Side-chain swaps in a minibinder against a bacterial CheX-like protein

The binder covered a surface made mainly of β-strands and adjoining loops, with a helix at one side, on a bacterial chemotaxis phosphatase CheX-like domain-containing protein. All structures and binding outcomes reported here were computed, and none was measured in an experiment.

Target sequence: MSSISSLDLKTLITRSVCDVFDTMLSMKVESIEDKTSELSNGHQIVGTVGFAGTVLGNLNLHVGKELAYQMTAAMMDMETDEIEGDEEVHDVIGELCNMISGDLKSRLCDSGHACDLSIPSITSGKQFKIESKGWDRNEQYGFCCGDHTALVAVYMKSAN

Starting binder, 82 residues: MVSESVKAELRTQILALELEGEGERYQKLHSSKALEEFVEILEDIGIDFDYDYGTLSVIIDLDPLEDDREEYIERIEEVLEQ

A model of the two together, with the target as the first chain:
Amino acid sequence: MSSISSLDLKTLITRSVCDVFDTMLSMKVESIEDKTSELSNGHQIVGTVGFAGTVLGNLNLHVGKELAYQMTAAMMDMETDEIEGDEEVHDVIGELCNMISGDLKSRLCDSGHACDLSIPSITSGKQFKIESKGWDRNEQYGFCCGDHTALVAVYMKSAN
Amino acid sequence: MVSESVKAELRTQILALELEGEGERYQKLHSSKALEEFVEILEDIGIDFDYDYGTLSVIIDLDPLEDDREEYIERIEEVLEQ
């Protein structure tokens, strides 16, 4: 049985994000070390999936609204001006967040940490601070996709 | 008694409060019973919301919560311990 402190989240999350973007969206992303914690002062959309079991936590996918629309258009094989409303964008961001979270769940299960995933939630707005307190692991991973930045934040702790 | 699935949504509501900023949270629930349980908890805590039984969804404006976010987080944590 492995402690959650020994998990190599960086490798897992980096591969998962790159694979999901490539496979589902035909988009190339690259990991970046010089992450600007502020994605921008523009509008952001954050997909969140919680997990609970022997480990408690959540995984968060942060993208700017412009990138979110491009991702939605790519996944649905349409043009951005064909997207009729934010609901489709929220559904796509939530589903992509769920795919990345599923990869994390699989690794947690392989390490002896059974957990269940929540239904994705969406937080849409401006000037979000990208930190949360009270976790044993608090990891943030930046990516560039063309001229845009995406961020994945993972927070987790032992349930007991 | 709060169901485990509603507890999961309450945990992500804590994260939404911790993000600090202007915006809205959009949350779907898996059933009418879960939706009723979730909105009852939000009412008890004092968080305003809109909801739609047809889509089983809740919309929470985060702007009014900004000044009291630590107090709302504490109230949610108390519910999670029940």

In the starting model, the binder's first helix lay across target T48, N58 and Y155 and reached toward F128 and S132. The binder's first strand ran alongside target I122, S124 and K126, joined to them by backbone hydrogen bonds. Each step made one swap in the incumbent, the best design up to that point, and was compared with it.

Step 1. E24K, in the binder's first strand, left predicted binding about the same. Lysine made the same backbone hydrogen bond to target S124 as glutamate, a bond that does not depend on side-chain charge. Elsewhere, binder L19 gained contact with target I130, while its backbone bond to target K129 and the salt bridge from binder E20 to K129 both disappeared. These shifts had little net effect, and the starting design remained the incumbent.

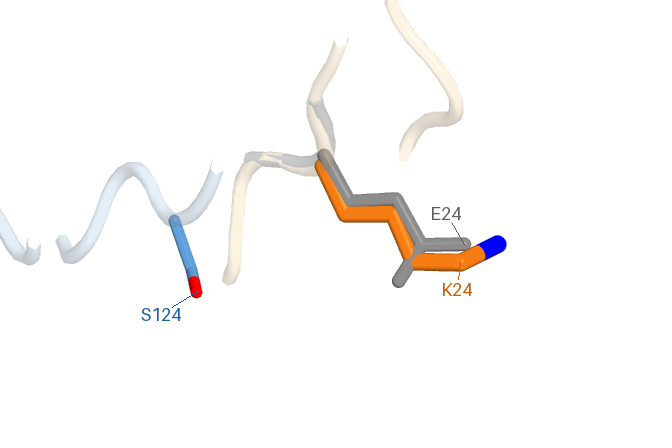
E24K is shown beside target S124, with the old side chain in gray, the new one in orange and target residues in blue, as in all close-ups. In every panel, a dashed line is a polar contact in that particular model; the text follows the consensus of the predictions, so the two can differ.

Step 2. L15V, in the first helix, was predicted to boost binding. Leucine had rested against target N58 and Y155, whereas valine kept N58 and exchanged Y155 for T48. The shorter, branched side chain may have let the helix sit more snugly on the target's strands while still presenting a nonpolar surface. L15V was carried forward.

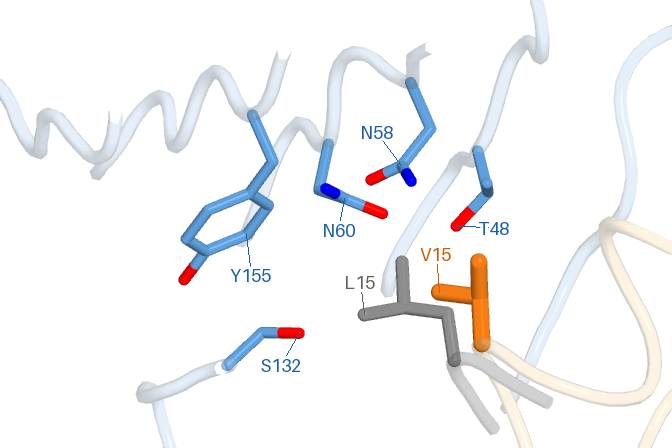
L15V is shown with target T48, N58, N60, S132 and Y155.

Step 3. R11I, in the same helix, gave a much poorer predicted binder. Arginine had only grazed target A52, while isoleucine pressed against L56, G57 and N58. Binder A8, E9 and T12 gained contacts with target F51, S118 and V49, respectively, and binder L19 lost its backbone bond to target K129. Changes spread this widely suggested that the helix had shifted into a less favorable position, despite the added contacts. R11 was retained.

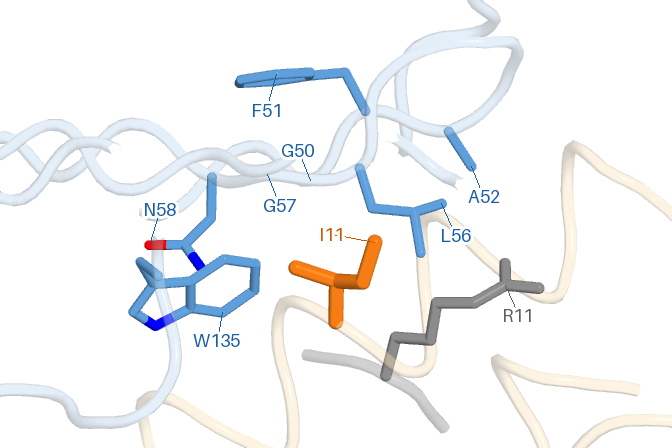
R11I is shown with target G50, F51, A52, L56, G57, N58 and W135.

Step 4. With T12N, also in the first helix, the design scored about level with the incumbent. Threonine had leaned on target T48. Asparagine gave up that contact, hydrogen-bonded to target S118 and lay against S121. An amide is a natural partner for serine hydroxyls, but here the gain and the loss appeared to cancel, and the swap was not adopted.

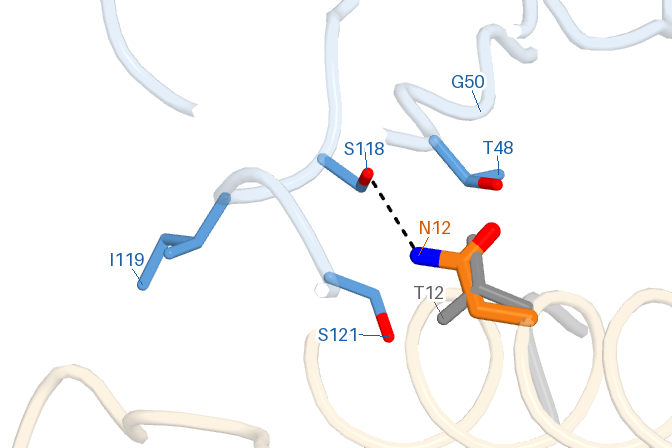
T12N is shown with target T48, G50, S118, I119 and S121.

Step 5. Y26S, in the first strand, was predicted to diminish binding. Serine preserved the backbone hydrogen bond to target I122 but lost the packing that the tyrosine ring had made against H90 and I122. Strand pairing alone therefore seemed insufficient here, and the large aromatic side chain probably contributed by covering the space between the target's helix and strand. Y26 stayed.

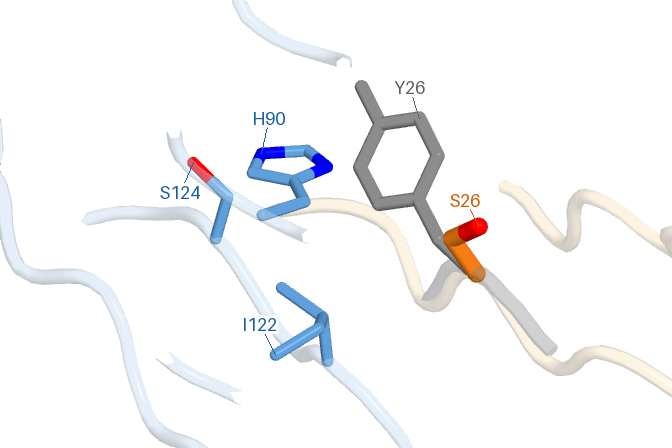
Y26S is shown with target H90, I122 and S124.

Step 6. E20Q, in the loop between the binder's first helix and first strand, made little difference to predicted binding. Glutamate had lain against target K129 and formed a salt bridge with it, while the neutral glutamine only brushed Q127 and K129. The ion pair evidently added little, as is common when water competes for surface charges. The incumbent was unchanged.

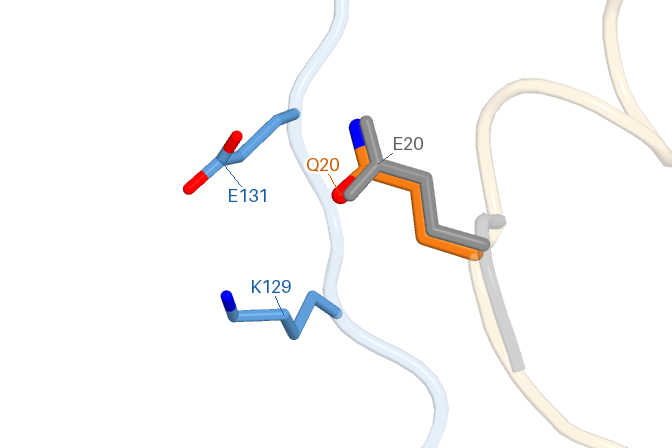
E20Q is shown with target K129 and E131.

Step 7. E18I, near the end of the first helix, scored far below the incumbent. Glutamate's hydrogen bond to target S132 gave way to contact between isoleucine and target E131, and binder V15 lost touch with target T48. A branched hydrocarbon was a poor chemical match for this polar patch and may also have unseated the helix. Which effect mattered more was unresolved, and the swap was discarded.

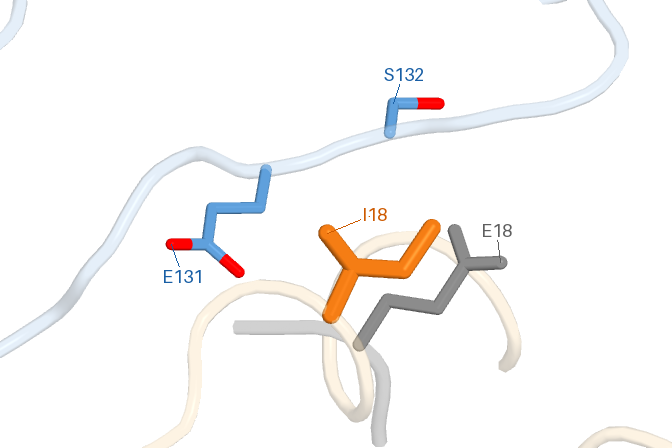
E18I is shown with target E131 and S132.

Step 8. L19H, at the next helical position, produced a poorer predicted binder. Leucine had nestled against target T123 and F128. Histidine kept the backbone bond to target K129 but turned toward K129, I130, E131 and Y155, hydrogen-bonding to the last. Binder V15 moved from target T48 to Y155, and binder E18 gained packing against target S132. The new contacts apparently did not make up for the lost nonpolar fit at F128 and the displacement of V15, so L19 was kept.

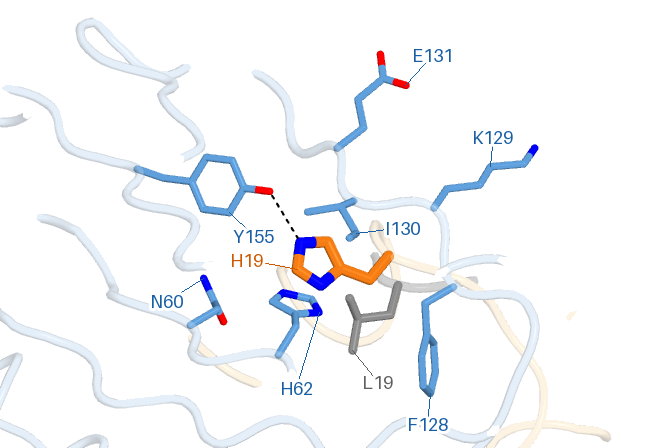
L19H is shown with target N60, H62, F128, K129, I130, E131 and Y155.

Step 9. E9L, early in the first helix, scored above the incumbent. Glutamate had scarcely reached target S118 and I119, whereas leucine packed against I119. Further hydrogen bonds appeared from binder T12 to target S121 and from binder Q27 to the backbone of target P120, along with a salt bridge between binder K28 and target E87. Giving the target's isoleucine a hydrophobic partner plausibly drew both helix and strand closer. The new incumbent carried E9L+L15V.

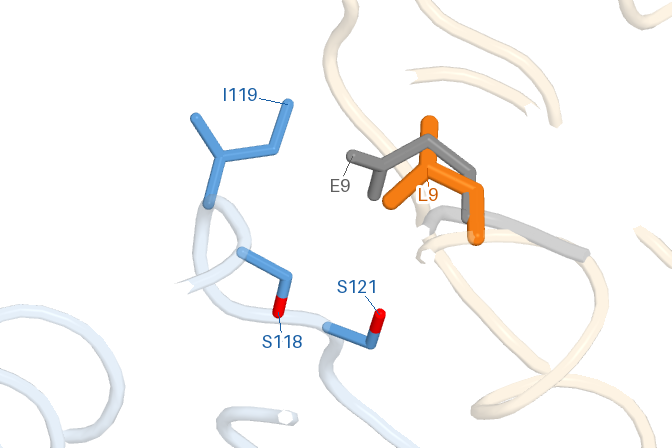
E9L is shown with target S118, I119 and S121.

Step 10. Predicted binding was diminished by R25Y, in the first strand. Both arginine and tyrosine hydrogen-bonded to target S121. The ring also packed against that serine, and binder A16 gained contact with target T123. These contacts did not explain the decline, and R25 was retained.

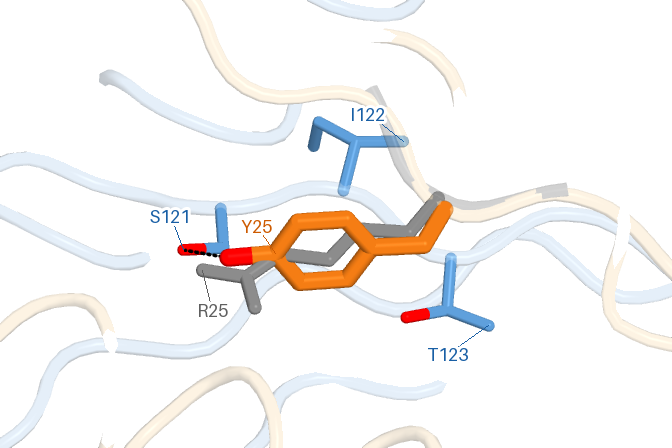
R25Y is shown with target S121, I122 and T123.

Step 11. E20T, in the loop, neither boosted nor diminished predicted binding appreciably. In place of glutamate's packing and salt bridge with target K129, threonine hydrogen-bonded to the backbone of target K126 and touched F128. Binder R69 came close to the like-charged target K129, binder E18 lost its bond to target S132, and binder L19 lost contact with target T123. The result again indicated a tolerant position, and it suggested that losing the S132 bond did not alone account for the large drop in step 7. The swap was not kept.

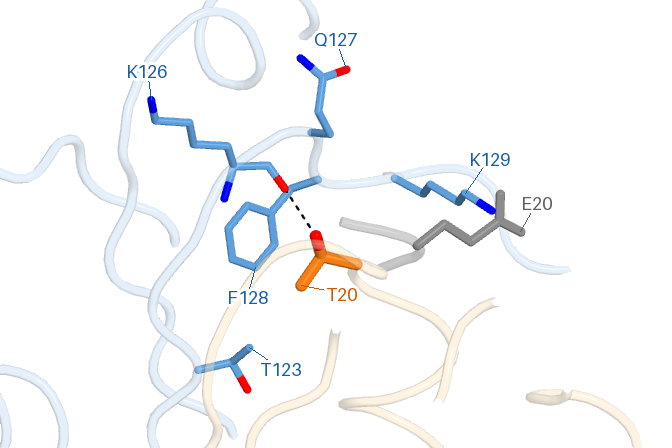
E20T is shown with target T123, K126, Q127, F128 and K129.

Step 12. S5E, near the start of the first helix, yielded an about equally good predicted binder. Neither serine nor glutamate made a lasting contact with the target, so the added charge had no evident partner. Binder H30 gained contact with target I119 without a clear benefit, and the incumbent stood.

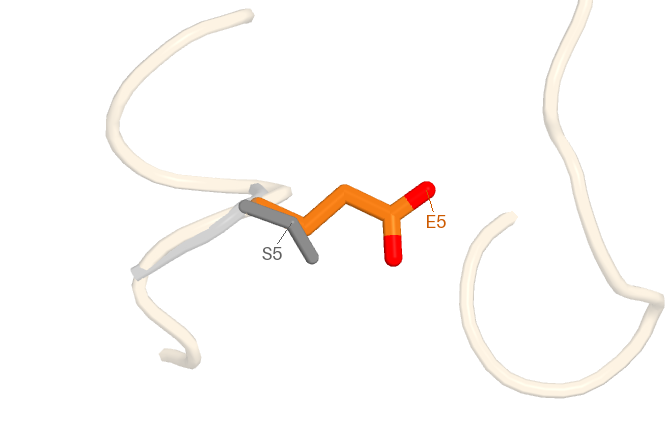
S5E is shown alone, with no target residue near enough to draw.

Step 13. T12N, now made in the E9L+L15V design, was predicted to boost binding. Threonine had touched target T48 and hydrogen-bonded to S121. Asparagine preserved both interactions, added a hydrogen bond to target S118 and packed against S121, while binder R11 settled against target L56. In step 4 the same swap had forfeited T48 and bonded only to S118. The two backgrounds differed only by E9L, so L9 may have positioned the helix for the amide to reach both serines. T12N was carried forward.

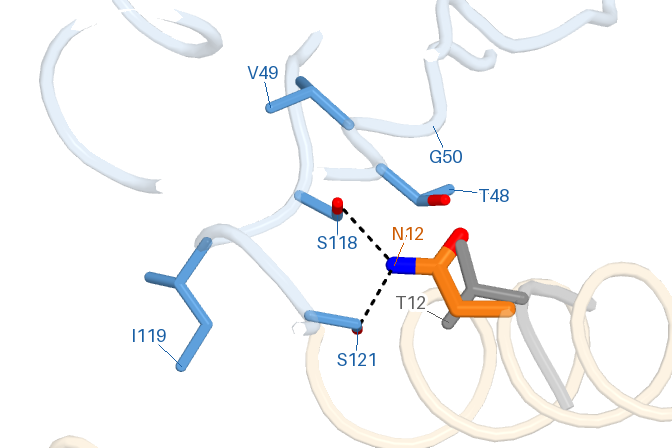
T12N is shown with target T48, V49, G50, S118, I119 and S121.

Step 14. E24D, in the first strand, scored about the same as the incumbent. The shorter aspartate kept the backbone hydrogen bond to target S124, as lysine had in step 1. This position appeared to act through its main chain, with little sensitivity to the charge or length of the side chains tried. E24 remained.

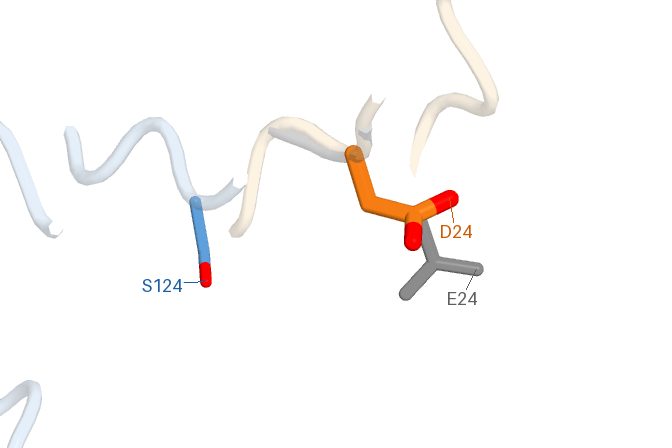
E24D is shown with target S124.

Step 15. V15S, in the first helix, made the design a poorer predicted binder. Valine's packing against target T48 and N58 was replaced by a hydrogen bond from serine to N58, and binder R11 lost contact with target L56. Together with step 2, this suggested a site suited to a compact nonpolar group, with leucine somewhat too long and serine too small or too polar. V15 was kept.

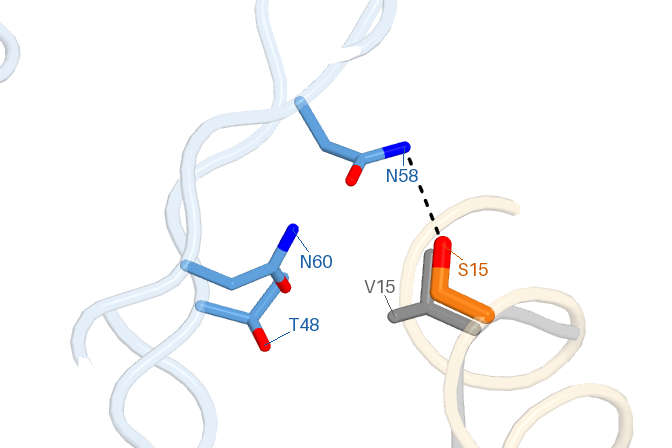
V15S is shown with target T48, N58 and N60.

Step 16. N12Q, in the first helix, scored below the incumbent. Glutamine still hydrogen-bonded to target S118 and lay against S121, and it added bonds to the backbone of target T48 and I119. However, it lost the hydrogen bond to S121 and the packing on T48, while binder A8 and R11 lost contact with target S118 and L56, respectively. The extra methylene probably held the helix slightly away from the surface. The swap was not adopted.

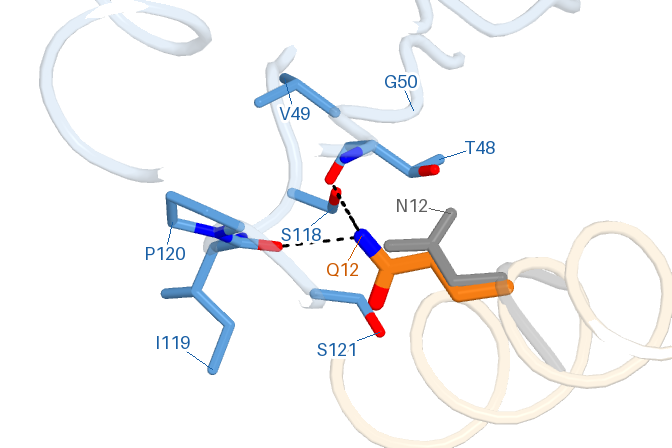
N12Q is shown with target T48, V49, G50, S118, I119, P120 and S121.

The best design overall was E9L+T12N+L15V, with all three swaps in the first helix. It was a far better predicted binder than the starting design, and its interface was modelled with confidence.

Final binder: MVSESVKALLRNQIVALELEGEGERYQKLHSSKALEEFVEILEDIGIDFDYDYGTLSVIIDLDPLEDDREEYIERIEEVLEQ

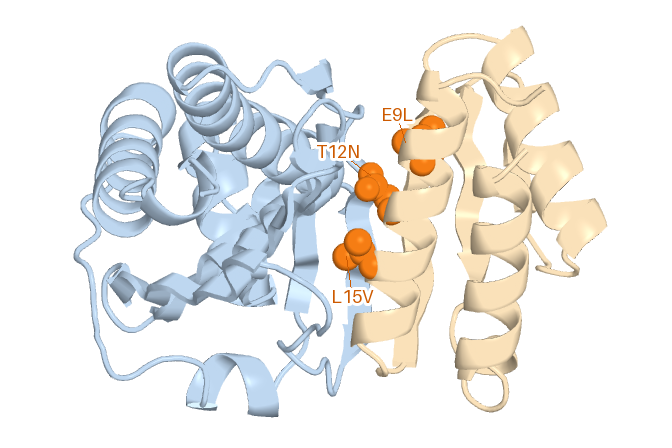
The final complex is shown with the target in pale blue, the binder in pale orange and the side chains that differ from the start as orange spheres.

For this target, the predictions favored a closely seated helix beside a strand paired to target I122, S124 and K126 through the backbone of binder residues 26, 24 and 22. Along the binder's helix, they favored leucine at position 9 against target I119, a compact valine at 15 against T48 and N58, and leucine at 19 against T123 and F128. Asparagine at 12, bridging target S118 and S121, was preferred once L9 was present. On the binder's strand, the tyrosine ring at 26 was favored over target H90 and I122. Binder positions 5, 20 and 24 tolerated the swaps tried, including changes of charge.

The predictions most strongly disfavored isoleucine in place of binder R11 or E18. They also argued against serine at 15 or 26, histidine at 19, tyrosine at 25 and the longer glutamine at 12. Several of these swaps added contacts, so the broader preference appeared to be for side chains whose size and polarity fitted their site without disturbing their neighbors.